Mutating a minibinder against a bacterial peptidase A2 domain-containing protein

The target is a bacterial peptidase A2 domain-containing protein.

Target sequence: MRPLTFPYISLHGKHPLPIIPLELKGPLGWKETMAYVDSGASFSIFSINEAHRLGIDYITGKEFMITVGDGSSIPVYLHRLSAKISRVSFKATIGFSPRLGVGFNLLGRKDVFERFDVTFSDSRRIVIFSPLAK

Starting binder sequence: MSEEEYEEEEEVFGYKFRIPRQEKYTEEDVEDLIEYIKNHIKYLKKLIKELIENGGKNLEEYIKKISKAILEIAKLLVLLIKTIEKLLEQ

Co-folded model of the target and the binder:
Amino acid sequence: MRPLTFPYISLHGKHPLPIIPLELKGPLGWKETMAYVDSGASFSIFSINEAHRLGIDYITGKEFMITVGDGSSIPVYLHRLSAKISRVSFKATIGFSPRLGVGFNLLGRKDVFERFDVTFSDSRRIVIFSPLAK
Amino acid sequence: MSEEEYEEEEEVFGYKFRIPRQEKYTEEDVEDLIEYIKNHIKYLKKLIKELIENGGKNLEEYIKKISKAILEIAKLLVLLIKTIEKLLEQ
């Protein structure tokens, strides 16, 4: 399958970051969202506003405590959802947290970096998702 | 205005809710709905267990949460039935 190339993007006029568009599926159908591609995150973590948009009660997920970059712990409620990056669909464990401290959602390693080789090219301001052969 | 411009409206337990239209329905849609239902059932079981273990403390708050979870399960069951019907019709 061909690699998927995404330009870095700016949020609110800030320095361009490897934030990509993707879709998640809930009871209200597929919804577009965006996430920072974070190789330092074990799980993907989205705000509870994203769960609401999908029609998901975030609290019904499996509760799990995640240590974040400042050493503190936040609750994350894990849901197994259908996800789509460009035209590549897959099942992924997605966490929702009421305590997400950054201004963007995080796309983490579980179920994502196992399916794609992820290449960051800061000099070109792009991130490339290369699907792994099954 | 035509009905095609509006989402389908359904009712369960006297509560109305809207169902978004989809262009295409798949077996994966059915599997996803089943997973959402399972998550709500697990949450419902957790609430009941907590209420029993705490001897009924905060009963009103728990009943409110339990009632909401039951309603959401019912909505998901309606959506599941309609999704199966549409999958088989296309």
């Amino acid at each position: 399958m061909r690699p998927l190339t995404f330009p870095y993007i700016s949020l609110h006029g800030k320095h361009p970051l490897p934030i990509i568009p993707l879709e998640l599926k809930g009871p209200l159908g597929w919804k577009e969202t965006m996430a920072y591609v974070d190789s330092g995150a074990s799980f993907s973590i989205f705000s509870i506003n994203e769960a609401h948009r999908l029609g998901i009660d975030y609290i019904t997920g499996k509760e799990f405590m995640i240590t974040v970059g400042d050493g503190s712990s936040i609750p994350v409620y894990l849901h197994r959802l259908s996800a789509k990056i460009s035209r590549v669909s897959f099942k992924a464990t997605i966490g929702f947290s009421p305590r997400l401290g950054v201004g963007f959602n995080l796309l983490g390693r579980k179920d994502v970096f196992e399916r794609f080789d992820v290449t960051f090219s800061d000099s070109r301001r792009i991130v490339i998702f290369s699907p792994l052969a099954k | 205005m035509s009905e095609e411009e509006y989402e389908e409206e359904e009712e369960v337990f006297g509560y109305k809710f809207r169902i978004p239209r989809q262009e295409k329905y798949t077996e994966e849609d059915v599997e996803d709905l089943i997973e959402y239902i399972k998550n709500h059932i697990k949450y419902l079981k957790k609430l009941i267990k907590e209420l029993i273990e705490n001897g009924g403390k905060n009963l009103e708050e728990y009943i409110k949460k339990i009632s909401k979870a039951i309603l959401e399960i019912a909505k998901l069951l309606v959506l599941l039935i309609k999704t199966i019907e549409k999958l088989l019709e296309q």

All structures and binding effects described here are model predictions, so experiments might show something different.

The first mutant, D32→E in the binder's first helix, is predicted to be advantageous. D32 forms a salt bridge with the target's K91. Glutamate keeps that bridge, adds one with the target's K25 and hydrogen-bonds to its S82, probably because the extra methylene lets the same negative charge reach further across these strands. Nearby, binder L33 gains contact with target P27 and binder Y36 shifts from target G26 to I56, while binder E28 stops packing against K91. This mutant becomes the parent sequence.

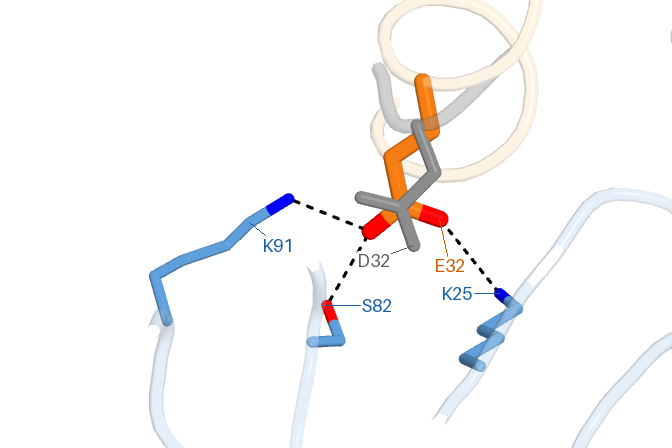
D32→E beside target K25, S82 and K91, with the old side chain in gray, the new one in orange and target residues in blue. Dashes in these pictures mark polar contacts in a single prediction; the description keeps to bonds found in a majority of the models.

With E32→R, the binder scores far below the parent sequence. Arginine puts a positive charge where glutamate pairs with the target's K25 and K91, and no reliable bound arrangement emerges. Repulsion from the lysines is the likely cause. E32 stays.

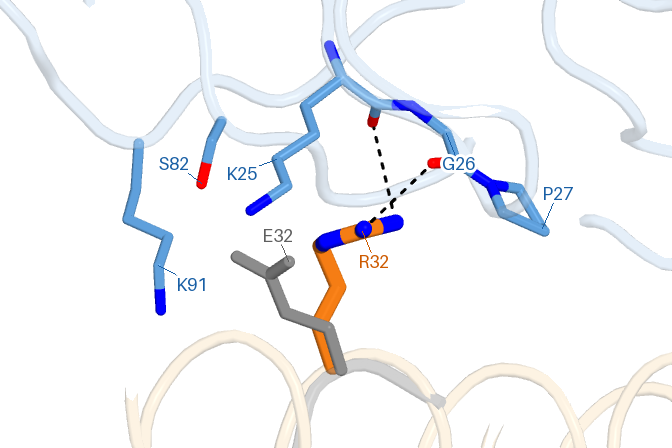
E32→R with target K25, G26, P27, S82 and K91.

The E32→L mutant is expected to be a weaker binder. Leucine can form neither glutamate's salt bridges nor its hydrogen bond, and it only grazes the target's R80, L81 and S82. Binder E31 picks up a salt bridge with target K91, binder E28 trades its own bridge to that lysine for packing, and binder Y36 regains target G26. These adjustments apparently cannot replace a well-placed carboxylate, and the mutation is dropped.

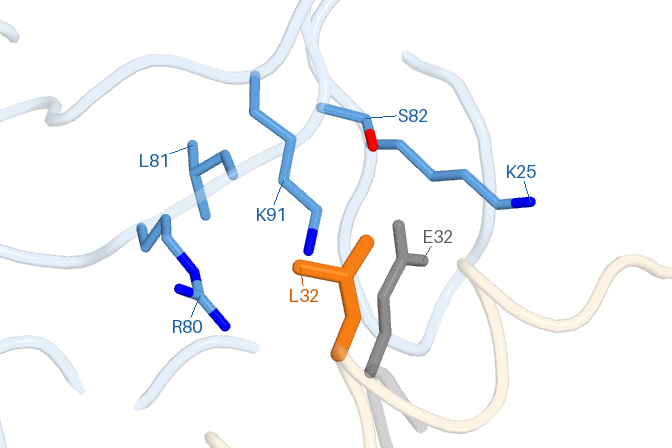
E32→L with target K25, R80, L81, S82 and K91.

P20→A, in the binder's second strand, is predicted to be damaging. The proline ring rests against L28 in a target loop, whereas alanine hardly reaches it. Although binder E28 resumes packing against target K91, the loss of this small hydrophobic contact, and perhaps of proline's backbone rigidity, seems to matter more. The parent sequence keeps P20.

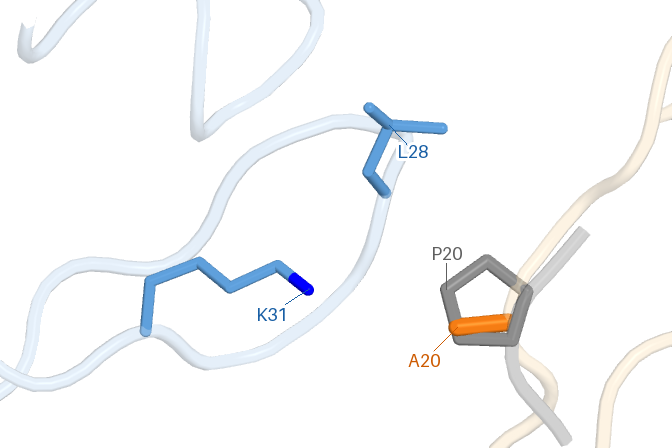
P20→A with target L28 and K31.

Back in the first helix, Y36→H scores above the parent sequence. Tyrosine hydrogen-bonds to the backbone of target K25 and lies against target P27, I56 and L81. Histidine keeps only the contacts with P27 and I56, and binder E28 again packs against target K91. The lost contacts do not explain an improvement, though a smaller flat ring may let the helix settle more comfortably. H36 joins E32 in the parent sequence.

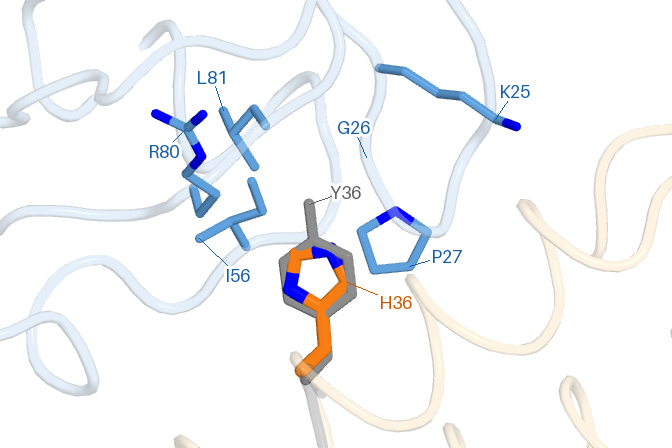
Y36→H with target K25, G26, P27, I56, R80 and L81.

L51→A, further along the same helix, is predicted to be tolerated, with essentially no change. Neither leucine nor alanine makes lasting contact with the target here, which fits the outcome, and the loss of packing between binder E28 and target K91 has no evident cost. The parent sequence remains as it is.

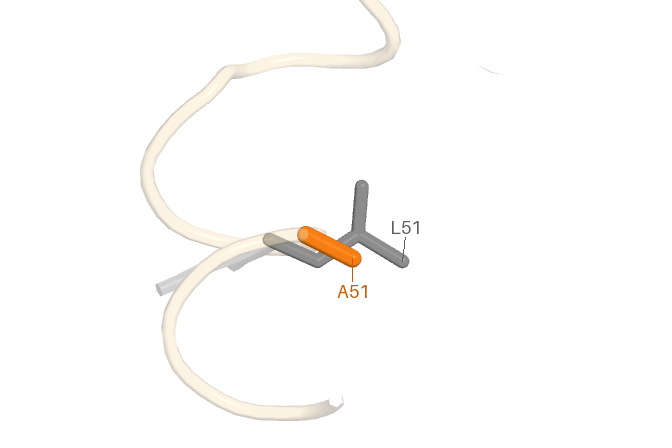
L51→A, with no target residue close enough to be drawn.

The H36→M mutant is expected to be a much weaker binder. Histidine's ring sits against the target's P27 and I56, but with methionine the binder has no well-defined position on the target. Since both tyrosine and histidine support a complex, the site may need a flat, rigid ring more than a flexible hydrophobic chain. H36 is retained.

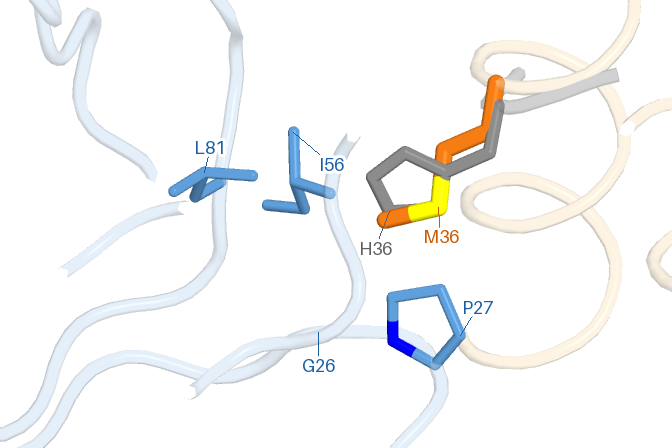
H36→M with target G26, P27, I56 and L81.

E32→Q scores below the parent sequence. Glutamine is nearly the same size and shape as glutamate but has no charge. It hydrogen-bonds to the backbone of target K25, giving up the salt bridges with K25 and K91 and the hydrogen bond to target S82. This close comparison suggests that the negative charge itself matters, so length and polarity alone are not enough. Glutamate stays.

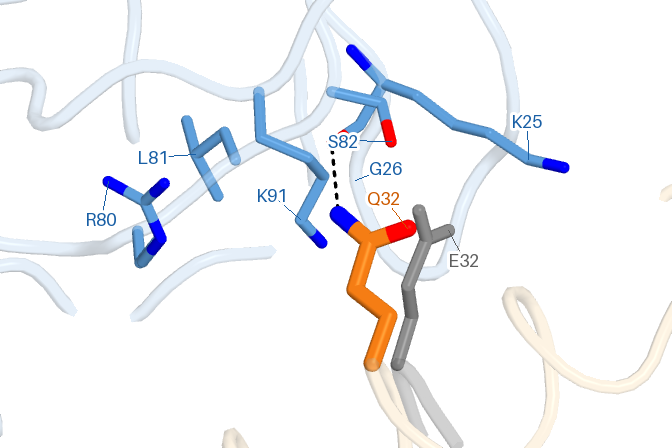
E32→Q with target K25, G26, R80, L81, S82 and K91.

Together, H40→D in the first helix and S67→A and K75→I in the second are predicted to be damaging. H40 packs against T60 in a target helix, and aspartate replaces that packing with a hydrogen bond to the same threonine. Positions 67 and 75 have no persistent target contact before or after. Losing the ring, or bringing an acid near the target's D57, could be responsible, but the three effects cannot be separated. None is carried forward from this mutant.

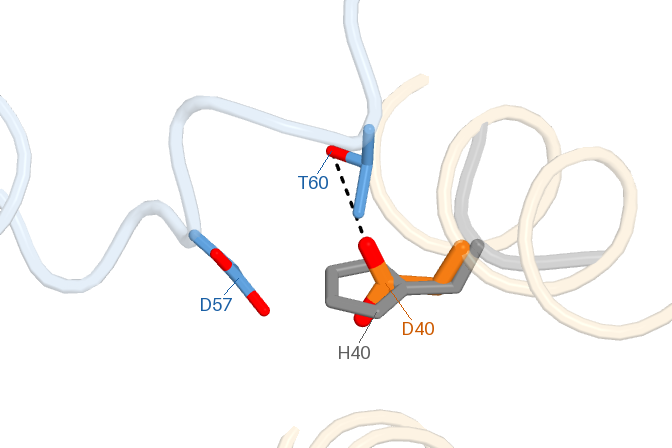
H40→D with target D57 and T60.

The R18→Q mutant, altered in the second strand, scores about level with the parent sequence. Arginine only brushes the target's L28, and glutamine makes no stable contact at all. So marginal a contact probably contributes little, unlike the firmer packing of binder P20 on the same leucine. The mutation is not adopted.

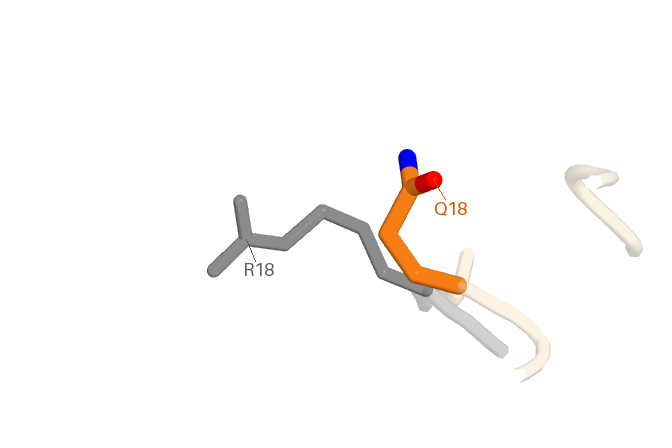
R18→Q, with no target residue near enough to appear.

Combining H36→V and N39→S, both in the first helix, is predicted to be severely damaging. In the parent sequence, H36 lies against target P27 and I56, and N39 against target T60. With both side chains shortened, the complex can no longer be modelled with confidence. The loss of the ring at 36 echoes the methionine mutant, but serine may contribute too, and neither residue favors a helix. Both mutations are discarded.

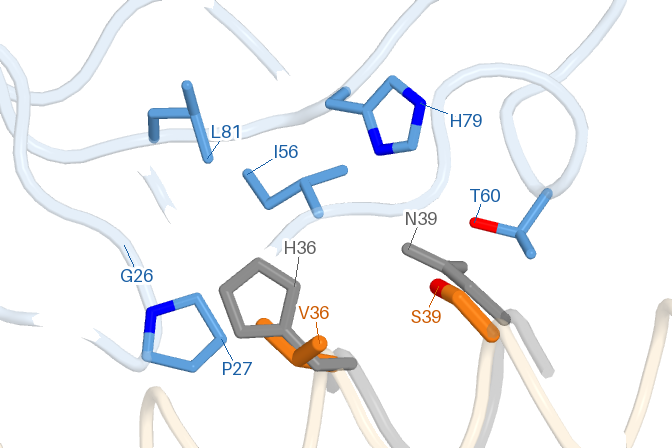
H36→V and N39→S with target G26, P27, I56, T60, H79 and L81.

A mutant carrying N39→L and Y43→K is expected to be a far weaker binder. N39 packs against target T60, and Y43, a helical turn further on, covers target I59 and T60. Leucine makes only glancing contact with T60 and target H79, while lysine keeps I59 but loses T60. Binder E28 also stops packing against target K91. A looser fit around T60 is a plausible explanation, although the share of each mutation is unknown. N39 and Y43 stay.

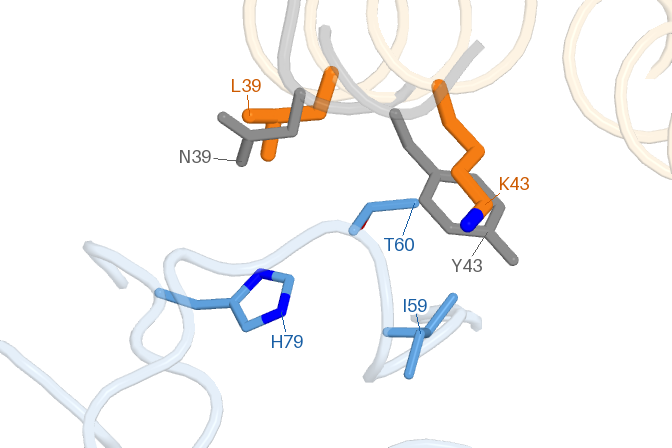
N39→L and Y43→K with target I59, T60 and H79.

For H40→R, the mutant scores far below the parent sequence. Histidine sits against the target's T60, and arginine leaves the binder without a dependable docking position. The acidic target residue D57 is close by, yet a positive charge evidently does not suffice. Taken with the aspartate-containing mutant, this suggests that a compact, largely neutral ring suits the space better than either charged side chain. H40 remains.

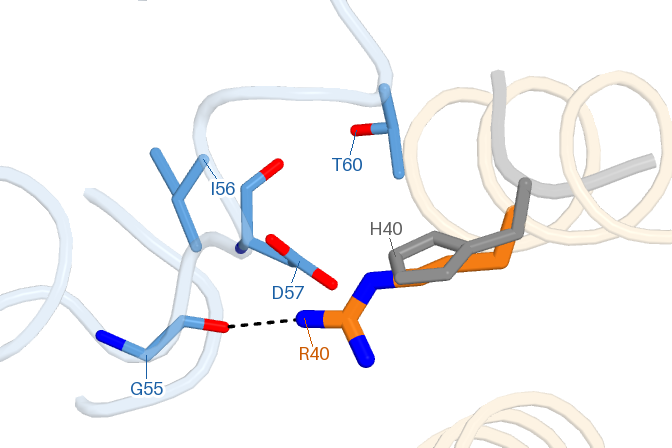
H40→R with target G55, I56, D57 and T60.

E32→K is predicted to be strongly damaging. Lysine replaces the carboxylate that engages target K25, K91 and S82, and, as with arginine, no convincing complex results. The variants at this position follow their charge: glutamate does best, neutral residues fall behind, and positive ones fall far behind. That is the order one would expect opposite target lysines. The parent sequence keeps E32.

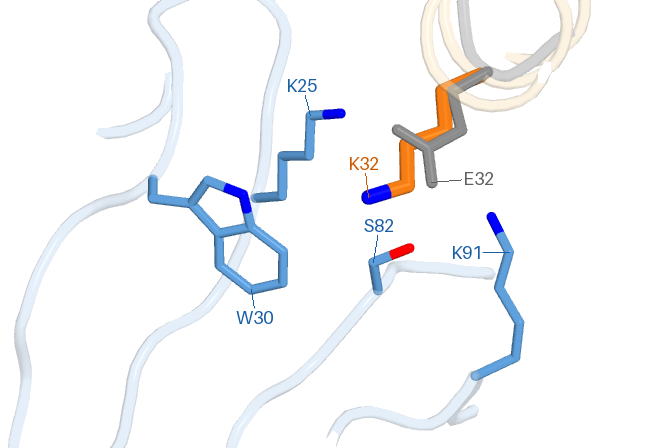
E32→K laid onto the earlier design's pose, with target K25, W30, S82 and K91.

With L33→R in the first helix and K86→R in the second, the mutant is expected to be a weaker binder. L33 packs against the target's P27. Arginine keeps that contact and adds a hydrogen bond to the proline's backbone, and binder Q22 gains a hydrogen bond to target K25. Position 86 has no lasting target contact with either residue. The added bonds do not account for the decline. Partly burying a charge at 33 may be costly, but K86→R cannot be ruled out, and neither mutation is kept.

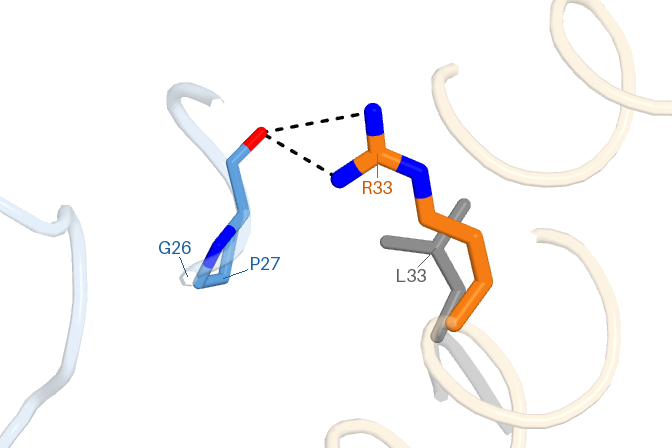
L33→R with target G26 and P27.

The combination of E8→S in the first strand, L51→A in the first helix and K75→I in the second helix is predicted to be advantageous. None of these positions holds a contact with the target, before or after. Binder E72 now packs against target D57, although this also brings like charges together, so the contacts offer no clear explanation. The benefit may be indirect, through the binder's own fold or charge. L51→A made little difference alone and K75→I appeared in a lower-scoring mutant, so no single mutation can be credited. All three enter the parent sequence.

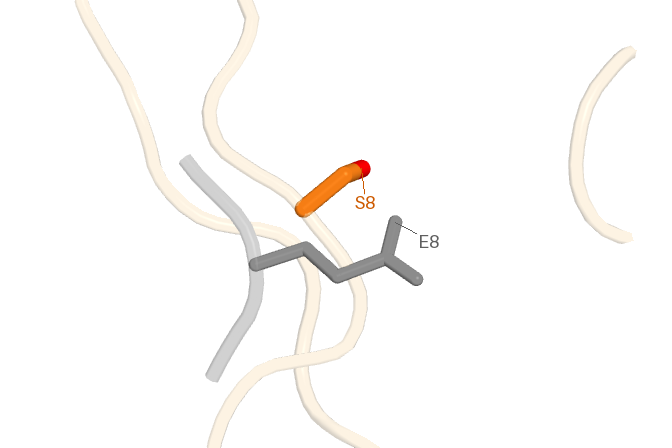
E8→S, with no target residue within drawing range.

The mutant with N58→G, in a binder loop, and A69→I, in the second helix, scores above the parent sequence. Position 58 makes no sustained target contact as either residue. A69 makes none either, but the larger isoleucine just reaches the target's D57 and T60. Isoleucine may fill a little space at the edge of the interface, and glycine may ease the turn between the helices, but their contributions cannot be told apart. Both are carried forward.

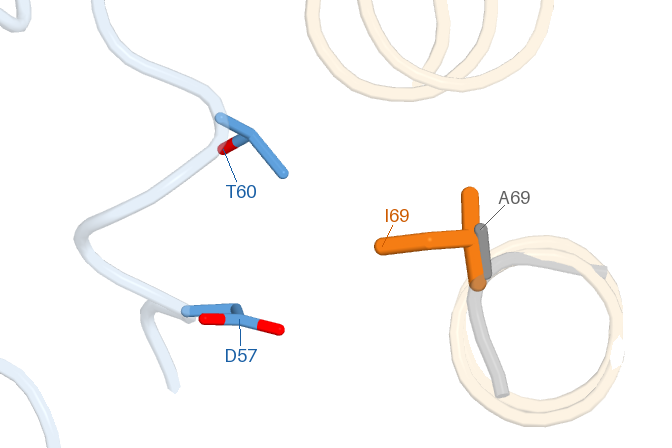
A69→I with target D57 and T60.

This mutant is the best design overall. It carries E8→S, D32→E, Y36→H, L51→A, N58→G, A69→I and K75→I, has a confidently modelled interface, and is expected to be a much stronger binder than the starting design.

Final binder sequence: MSEEEYESEEEVFGYKFRIPRQEKYTEEDVEELIEHIKNHIKYLKKLIKEAIENGGKGLEEYIKKISKIILEIAILLVLLIKTIEKLLEQ

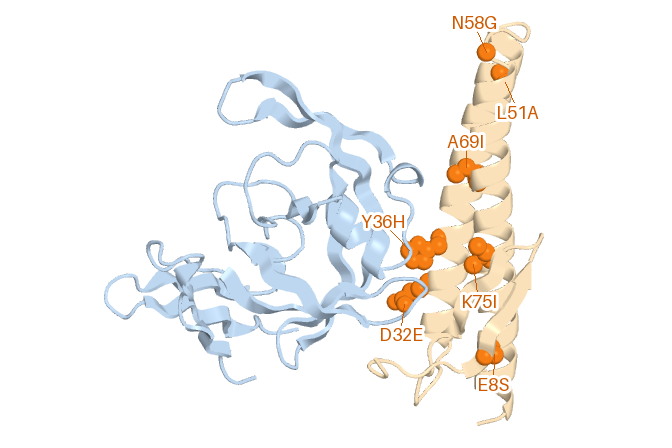
The final complex, with the target in pale blue, the binder in pale orange and the side chains that differ from the start as orange spheres.

Against this target, the predictions favor a binder whose first helix presents acidic side chains to the target's K25 and K91. Glutamate at binder position 32 is the best-supported choice, reaching both lysines and target S82, with binder E28 and D29 adding salt bridges alongside it. Aspartate and neutral residues do less well at 32, and lysine and arginine are the ones most to avoid.

Around the target's P27 and L28, the predictions favor close packing from binder P20, L33 and L76, and a flat ring at 36 that also meets target I56. Histidine is preferred there over tyrosine, and methionine is strongly disfavored. Against the target's I59 and T60, they favor keeping binder N39, H40 and Y43 and avoiding arginine at 40, although the evidence for 39 and 43 comes only from combined mutations. In the final model, binder K68 also forms a salt bridge with target D57, and binder E72 lies against that aspartate despite sharing its charge, but neither position is tested. Positions away from the interface offer room for further predicted gains, provided the charge pairing and the fit of the rings are preserved.